Changes to a minibinder against a type III secretion system chaperone

The target is a type III secretion system chaperone from an unclassified Verrucomicrobiota bacterium.

Target sequence: MNMISEAYLSLLEALRVSCKLPEFPDPLPSTQLDLELENGPTVTIDFEESGELVVIFSQIGTYSPEQELEVLRKIAEANFLWTSSGGATLSVRPEIHTVYLAYQTPASSLTGLDFIQRVEKFVEIVLQWQHTLSQGTLEEPLNQDTNESSLNPLEAEKETALPTPGSNNYILG

Starting minibinder: SRARLGGVRIIVAVVPPDNYSRETRQLLNQLATDFEELEELIEELENASGEDAERIIELIITVIERIDRVIELIEEELEQ

This is the structural model for those sequences.
């Protein structure tokens, strides 16, 4: 078993306690921690030995091929000076039309509190972008879900308001 | 008993028991998500007709092509 950084383990323990998670396996089988969020994607925390970096990343969602240019443009804008990426980096794997958010920093550069706050911000941004992608993928006028529901006479009622504006991002607590 | 990160509930926290690389695990997770999307589209197709059915079929084809590509990427990762 490889020696796992004491700094990294300290960050994981601070997060575990703050989130009220059960104890992790001892010994740890790997360095990766996956957090499955209610109504959100998985957020992964890991350790990169080659630079002693803590890594946070998430596969946020996919986009339709028809939306690719618009999605890439929005991502480029969000990364400009980190204005809408929360200090992280948005990226894509175009061959599988998938969007990611990723962040890394030396494990020794963070206190436990800094790390917890960083992960909280990361999750906020992930949920915001998941919502944005879900609207672009399914609800752009190119393919109206309402057409499917209007096969019945009173179909339109089901389309309801667009995606709930109150995504799970009420963060300022 | 209620694990949270800020205002967001954490359903499960997992330390994976295997030695797959981070990239391989990400791709496996994507594959699972893609199969769930495929299942949902197939259910929608059962209740669709005409142009709506054709649109759903096009979406299904897109998801299948993505699944094929994800599988290729997983194979490439495992060959390293």
């Amino acid at each position: 078993m490889n020696m796992i950084s004491e700094a990294y383990l300290s960050l994981l323990e601070a997060l575990r306690v703050s989130c009220k998670l059960p104890e992790f396996p001892d010994p740890l089988p790997s360095t990766q921690l996956d957090l499955e969020l209610e109504n959100g994607p998985t957020v992964t925390i890991d350790f990169e030995e080659s630079g002693e970096l803590v890594v946070i990343f998430s596969q946020i969602g996919t986009y339709s091929p028809e939306q690719e240019l618009e999605v890439l443009r929005k991502i480029a804008e969000a990364n400009f000076l980190w204005t809408s990426s929360g200090g992280a980096t948005l990226s894509v794997r175009p061959e599988i039309h998938t969007v990611y958010l990723a962040y890394q920093t030396p494990a020794s550069s963070l206190t436990g509190l800094d790390f917890i706050q960083r992960v909280e911000k990361f999750v906020e941004i992930v949920l915001q972008w998941q919502h944005t992608l879900s609207q672009g993928t399914l609800e752009e006028p190119l393919n109206q879900d309402t057409n499917e529901s209007s096969l019945n006479p009173l179909e339109a009622e089901k389309e309801t308001a667009l995606p709930t504006p109150g995504s799970n991002n009420y963060i300022l607590g | 008993s209620r694990a949270r990160l800020g205002g967001v509930r954490i359903i499960v926290a997992v330390v994976p028991p295997d030695n797959y690389s981070r990239e391989t695990r990400q791709l496996l997770n994507q594959l699972a998500t893609d199969f769930e999307e495929l299942e949902e589209l197939i259910e929608e197709l059962e209740n669709a007709s005409g142009e709506d059915a054709e649109r759903i079929i096009e979406l299904i084809i897109t998801v299948i092509e993505r699944i094929d590509r994800v599988i290729e990427l997983i194979e490439e990762e495992l060959e390293q």

Every structure and outcome here is a computed prediction, and none has been measured at the bench.

V12I+D52S is likely a wash. Binder residue 12 lies in the strand, where valine and isoleucine alike pair their backbone with target E36 and rest against it. Residue 52, in the second helix, makes no lasting target contact in either form. The starting design remains the incumbent.

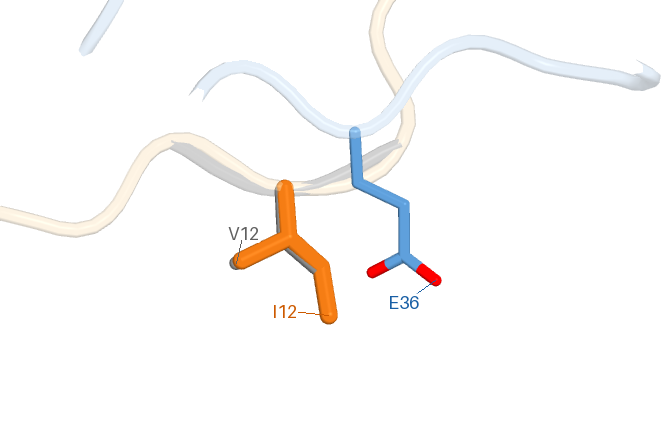
V12I beside target E36, with the old side chain gray, the new one orange and target residues blue. Only one of the repeated predictions is pictured each time, with dashes for its possible hydrogen bonds; only those that persist from model to model count as bonds in the text.

Predicted engagement of the target by the A3P+S49G+R69A variant is essentially unchanged. Proline in the binder's N-terminal loop sits against target L21 as alanine did, and loop residue 49 stays clear of the interface. Shortening R69 in the second helix gives up most of its contact with target E95 and I96, though binder L73 now reaches E95. The incumbent stays.

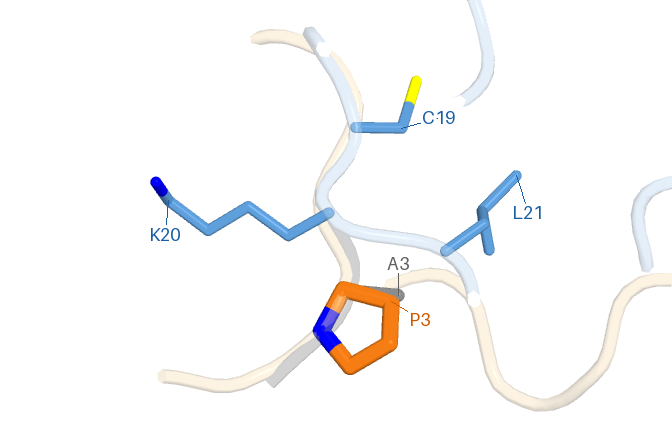
A3P with target C19, K20 and L21.

In the P17E variant, modelled recognition of the target improves over the incumbent. In the loop after the binder's strand, proline only grazed target P29, whereas glutamate lies against it, even as binder V15 lets go of target F24 and P25. Longer reach or a freer backbone may be responsible, since no salt bridge appears. P17E is carried forward.

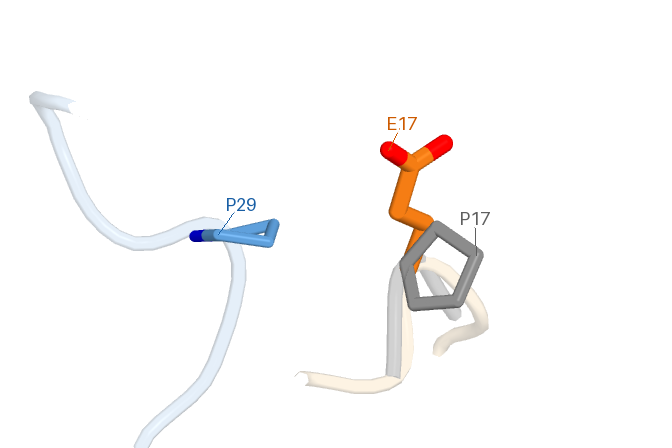
P17E next to target P29.

S1N+R22W+D52E is likely a major setback. R22, in the binder's first helix, forms salt bridges with target D46 and E48. Tryptophan settles against target V55 and F57 instead, leaving both acids without that partner. This is the obvious suspect, as residues 1 and 52 have no persistent target contact, but the variant cannot separate the three changes.

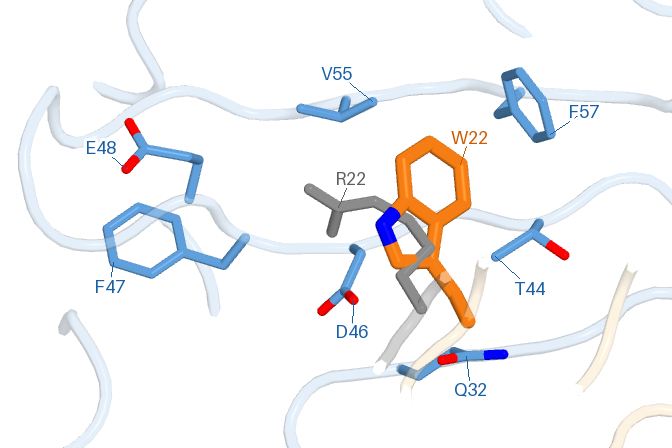
R22W among target Q32, D46, E48, V55 and F57.

With A13L+E23D+R66E, computed engagement falls sharply. Strand residue A13 fitted against target L21, but leucine contacts target D34 and E36 instead, and the whole pose shifts. Binder R4 loses its backbone hydrogen bond to target C19, and binder L5 leaves C19 and V123. In the helices, D23 keeps the salt bridge to target R93, while E66 retains target I96 but loses T62. Crowding at position 13 could explain the shift, though that change is not tested alone.

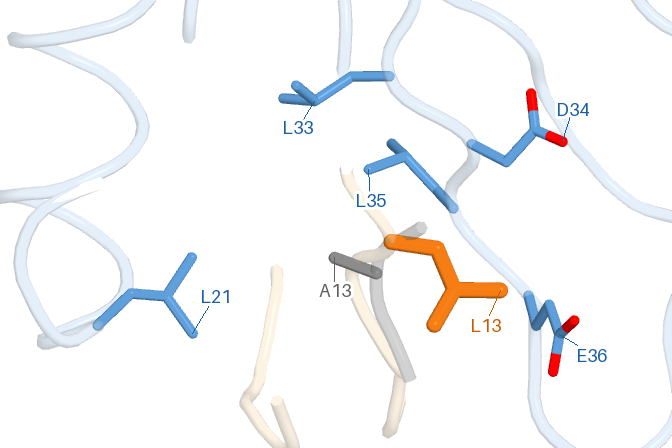
A13L with target L21 and the strand from L33 to E36.

In the variant carrying R22W alone, predicted recognition is poorer than in the incumbent. Again the salt bridges to target D46 and E48 give way to contact with V55 and F57, and binder Q26 loses its hydrogen bond to target Q59. Hydrophobic contact apparently cannot replace the charge pairing. The drop is smaller than with S1N and D52E present, for reasons the contacts do not reveal.

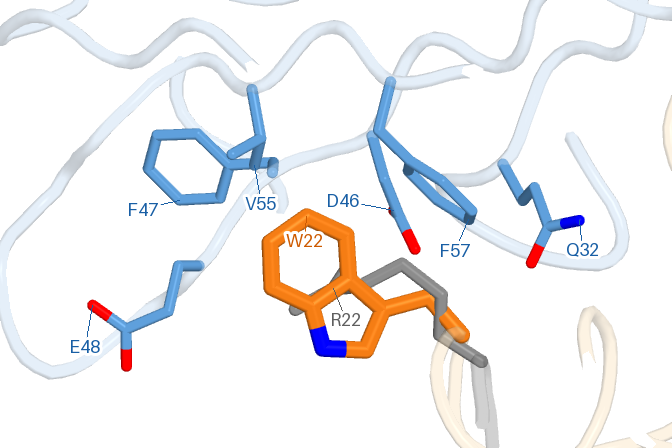
R22W beside target D46, E48, V55 and F57.

L73P is likely a setback. Leucine in the binder's second helix leans on target I96, whereas proline merely brushes target R93. A new hydrogen bond from binder R69 to the backbone of target E95 does not make up the difference. Proline lacks the amide hydrogen a helix needs, so distortion may matter as much as the lost contact.

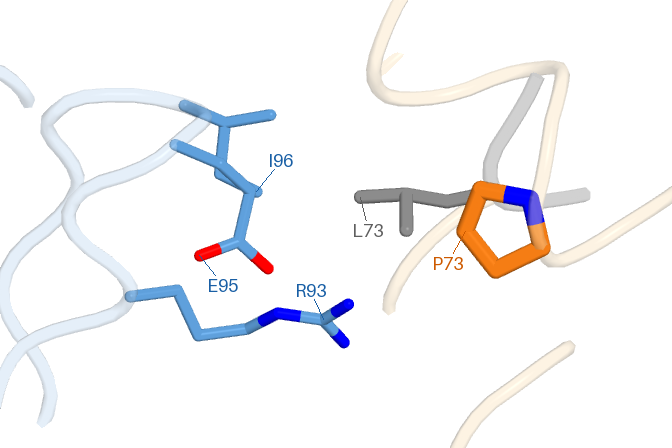
L73P near target R93, E95 and I96.

Modelled engagement by the R4K+P16G variant weakens. In the N-terminal loop, lysine keeps the backbone hydrogen bond that arginine made to target C19. In the loop after the strand, glycine preserves the bond to target S30 but trades proline's packing on target Q32 for a backbone hydrogen bond. A floppier loop is a plausible cost, although R4K cannot be ruled out.

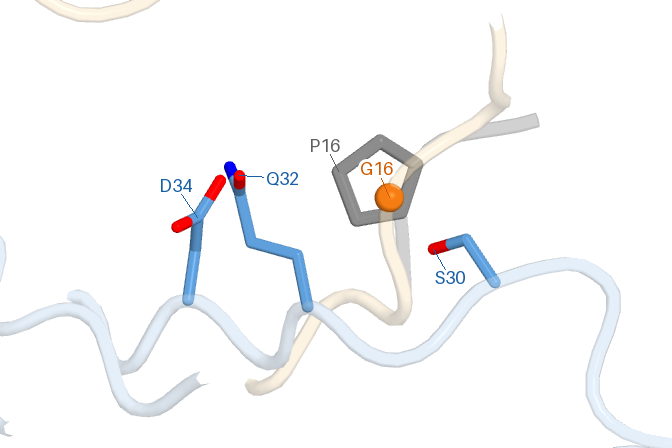
P16G with target S30, Q32 and D34.

In the R22H variant, recognition is predicted to be far poorer than in the incumbent. Histidine, shorter and mostly neutral, loses both salt bridges and only skims target Q32, while binder Q26 loses its hold on target Q59 and Y100. Histidine also lacks tryptophan's contact with target V55 and F57, which may be why it fares worse.

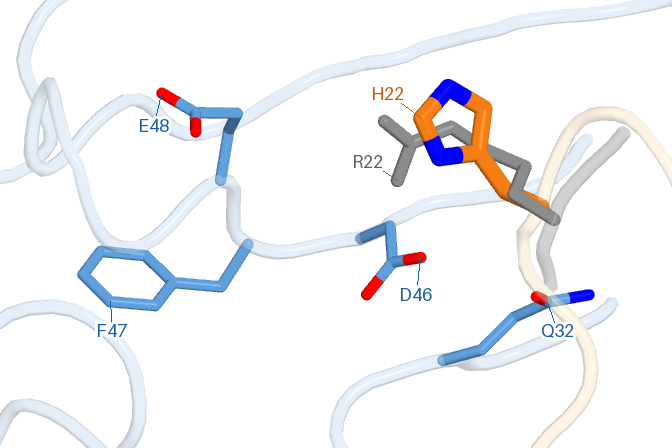
R22H near target Q32, D46, F47 and E48.

R25I is likely a serious setback. One turn along the binder's first helix from R22, R25 hydrogen-bonds to target Q32. Isoleucine can lie against that glutamine but has no polar group to offer it, and the bond from binder Q26 to target Q59 goes too.

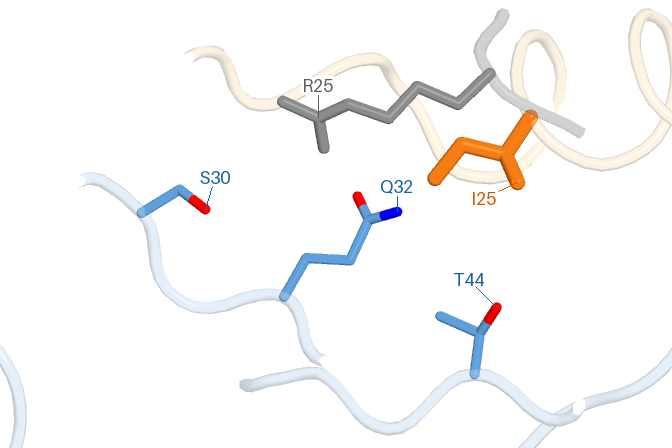
R25I with target S30, Q32 and T44.

Computed engagement by the R25S variant drops steeply. Serine is polar but hardly reaches target Q32, and a hydrogen bond gained between binder R69 and the backbone of target E95 is no rescue. Together with the isoleucine result, this suggests that position 25 needs both length and a hydrogen-bond donor.

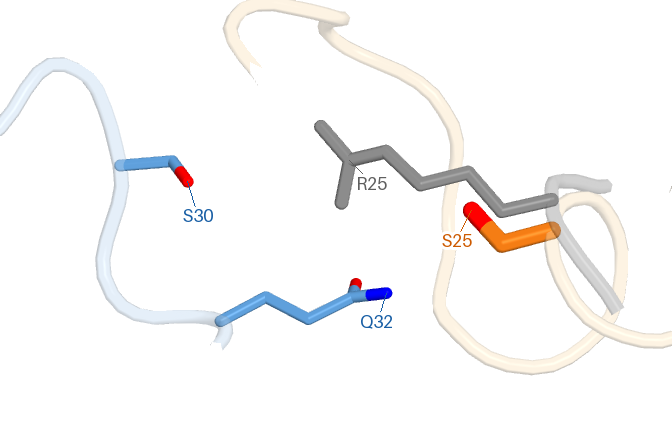
R25S near target S30 and Q32.

In the L5V+Q26A variant, predicted recognition surpasses that of the incumbent. Valine in the N-terminal loop keeps leucine's contacts with target C19, V119, E120 and V123. Alanine in the first helix still touches target F57 but gives up glutamine's hydrogen bonds to target Q59 and Y100, so those appear dispensable. Elsewhere, binder Y20 gains a backbone hydrogen bond to target Q32, and binder V15 recovers target P25. Smaller side chains may let the binder seat better, though neither change can take sole credit. Both join P17E in the incumbent.

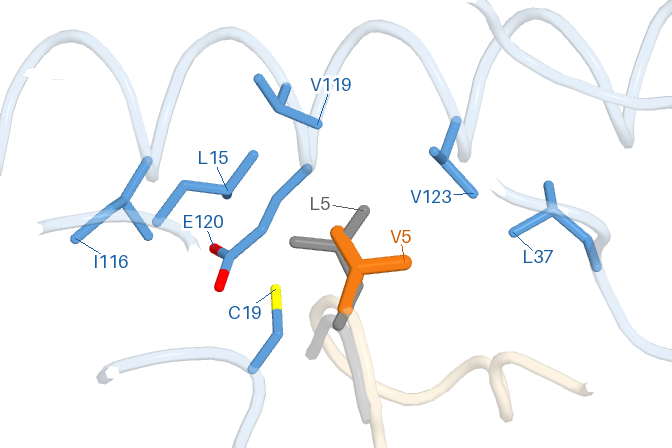
L5V among target C19, L37, V119, E120 and V123.

V14Y+V70L probably makes little difference. Tyrosine preserves the strand's backbone hydrogen bond to target D34 and adds packing there, while leucine in the second helix meets target I96 as valine did. Binder A26 and L27 pick up target Y100 and R93, respectively, but binder Q30 loses its hydrogen bond to target T98 and binder L73 leaves I96. Gains and losses seem to cancel, and the incumbent stands.

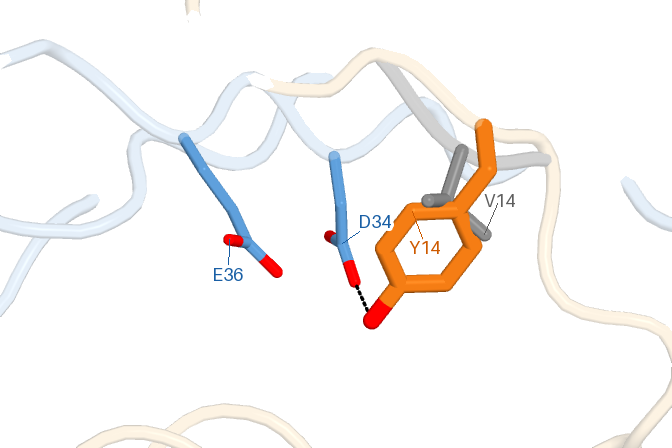
V14Y beside target D34 and E36.

Engagement by the V14Y+R22W+D52E variant is predicted to decline. Y14 maintains the backbone pairing with target D34, and E52 stays off the interface. This time tryptophan touches all of arginine's partners, target D46, E48, V55 and F57, and even hydrogen-bonds to D46. The salt bridges are still missing, however, which again points to charge as the requirement at position 22.

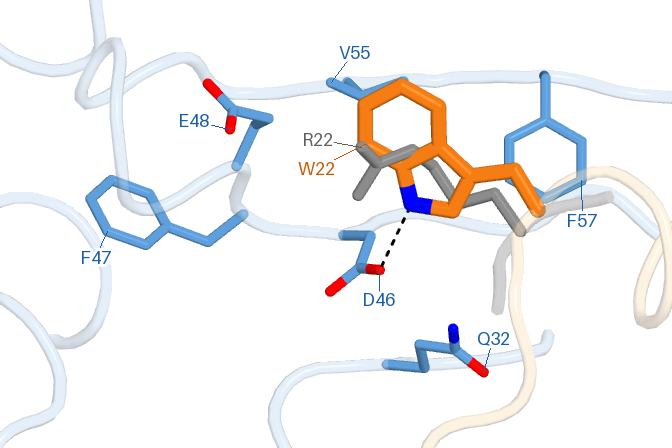
R22W against target D46, E48, V55 and F57.

In the V12K+R69V+V70L variant, modelled recognition is better than in the incumbent. Lysine keeps the strand's backbone pairing and packing with target E36, and its charge may suit that acidic surface, although no salt bridge is seen. V69 still contacts target E95 and I96 but loses arginine's salt bridge to E95, and L70 stays on I96. As in the earlier V70L variant, binder A26 and L27 gain target Y100 and R93, while binder Q30 and L73 lose their links to T98 and I96. That variant was neutral, which hints at a contribution from V12K or R69V, but the contacts do not settle it. All three changes are kept.

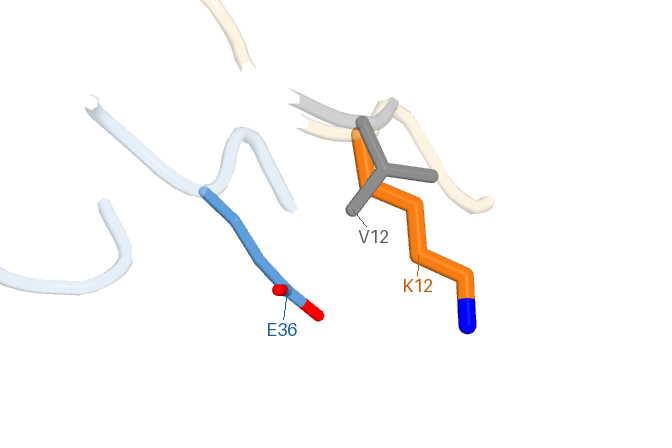
V12K beside target E36.

The best design overall is therefore L5V+V12K+P17E+Q26A+R69V+V70L, predicted to bind far better than the starting design, with a confidently modelled interface.

Final minibinder: SRARVGGVRIIKAVVPEDNYSRETRALLNQLATDFEELEELIEELENASGEDAERIIELIITVIERIDVLIELIEEELEQ

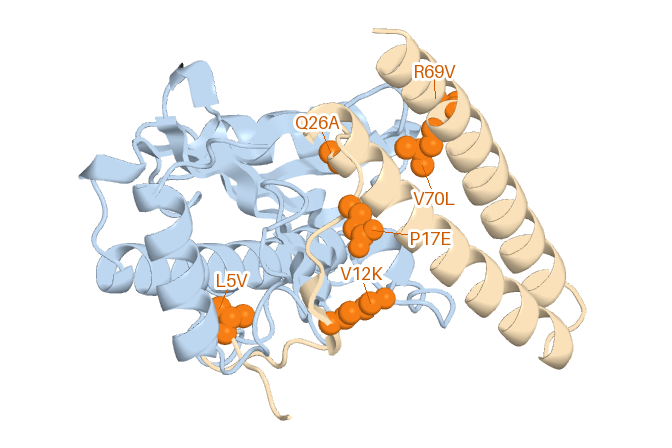
The final complex, with the target pale blue, the binder pale orange and side chains that differ from the start as orange spheres.

Above all, the predictions favor arginine at binder positions 22 and 25, the first pairing with target D46 and E48 and the second hydrogen-bonding to target Q32. Every replacement tried at either site lowers predicted binding. The binder's strand and the residue before it pair with target D34, E36 and E38 through the backbone, so positions 12 and 14 tolerate varied side chains, while 13 is probably best left small against target L21. Aliphatic residues at 5, 8 and 10 cover the hydrophobic patch formed by target C19, L21, L37, V119, V123 and L127.

The models also favor glutamate at binder position 17 against target P29, accept alanine at 26 against target F57 and Y100, and accommodate aliphatic side chains at 69 and 70 beside target I96. They argue against proline at 73 in the second helix and, less firmly, against glycine in place of binder P16.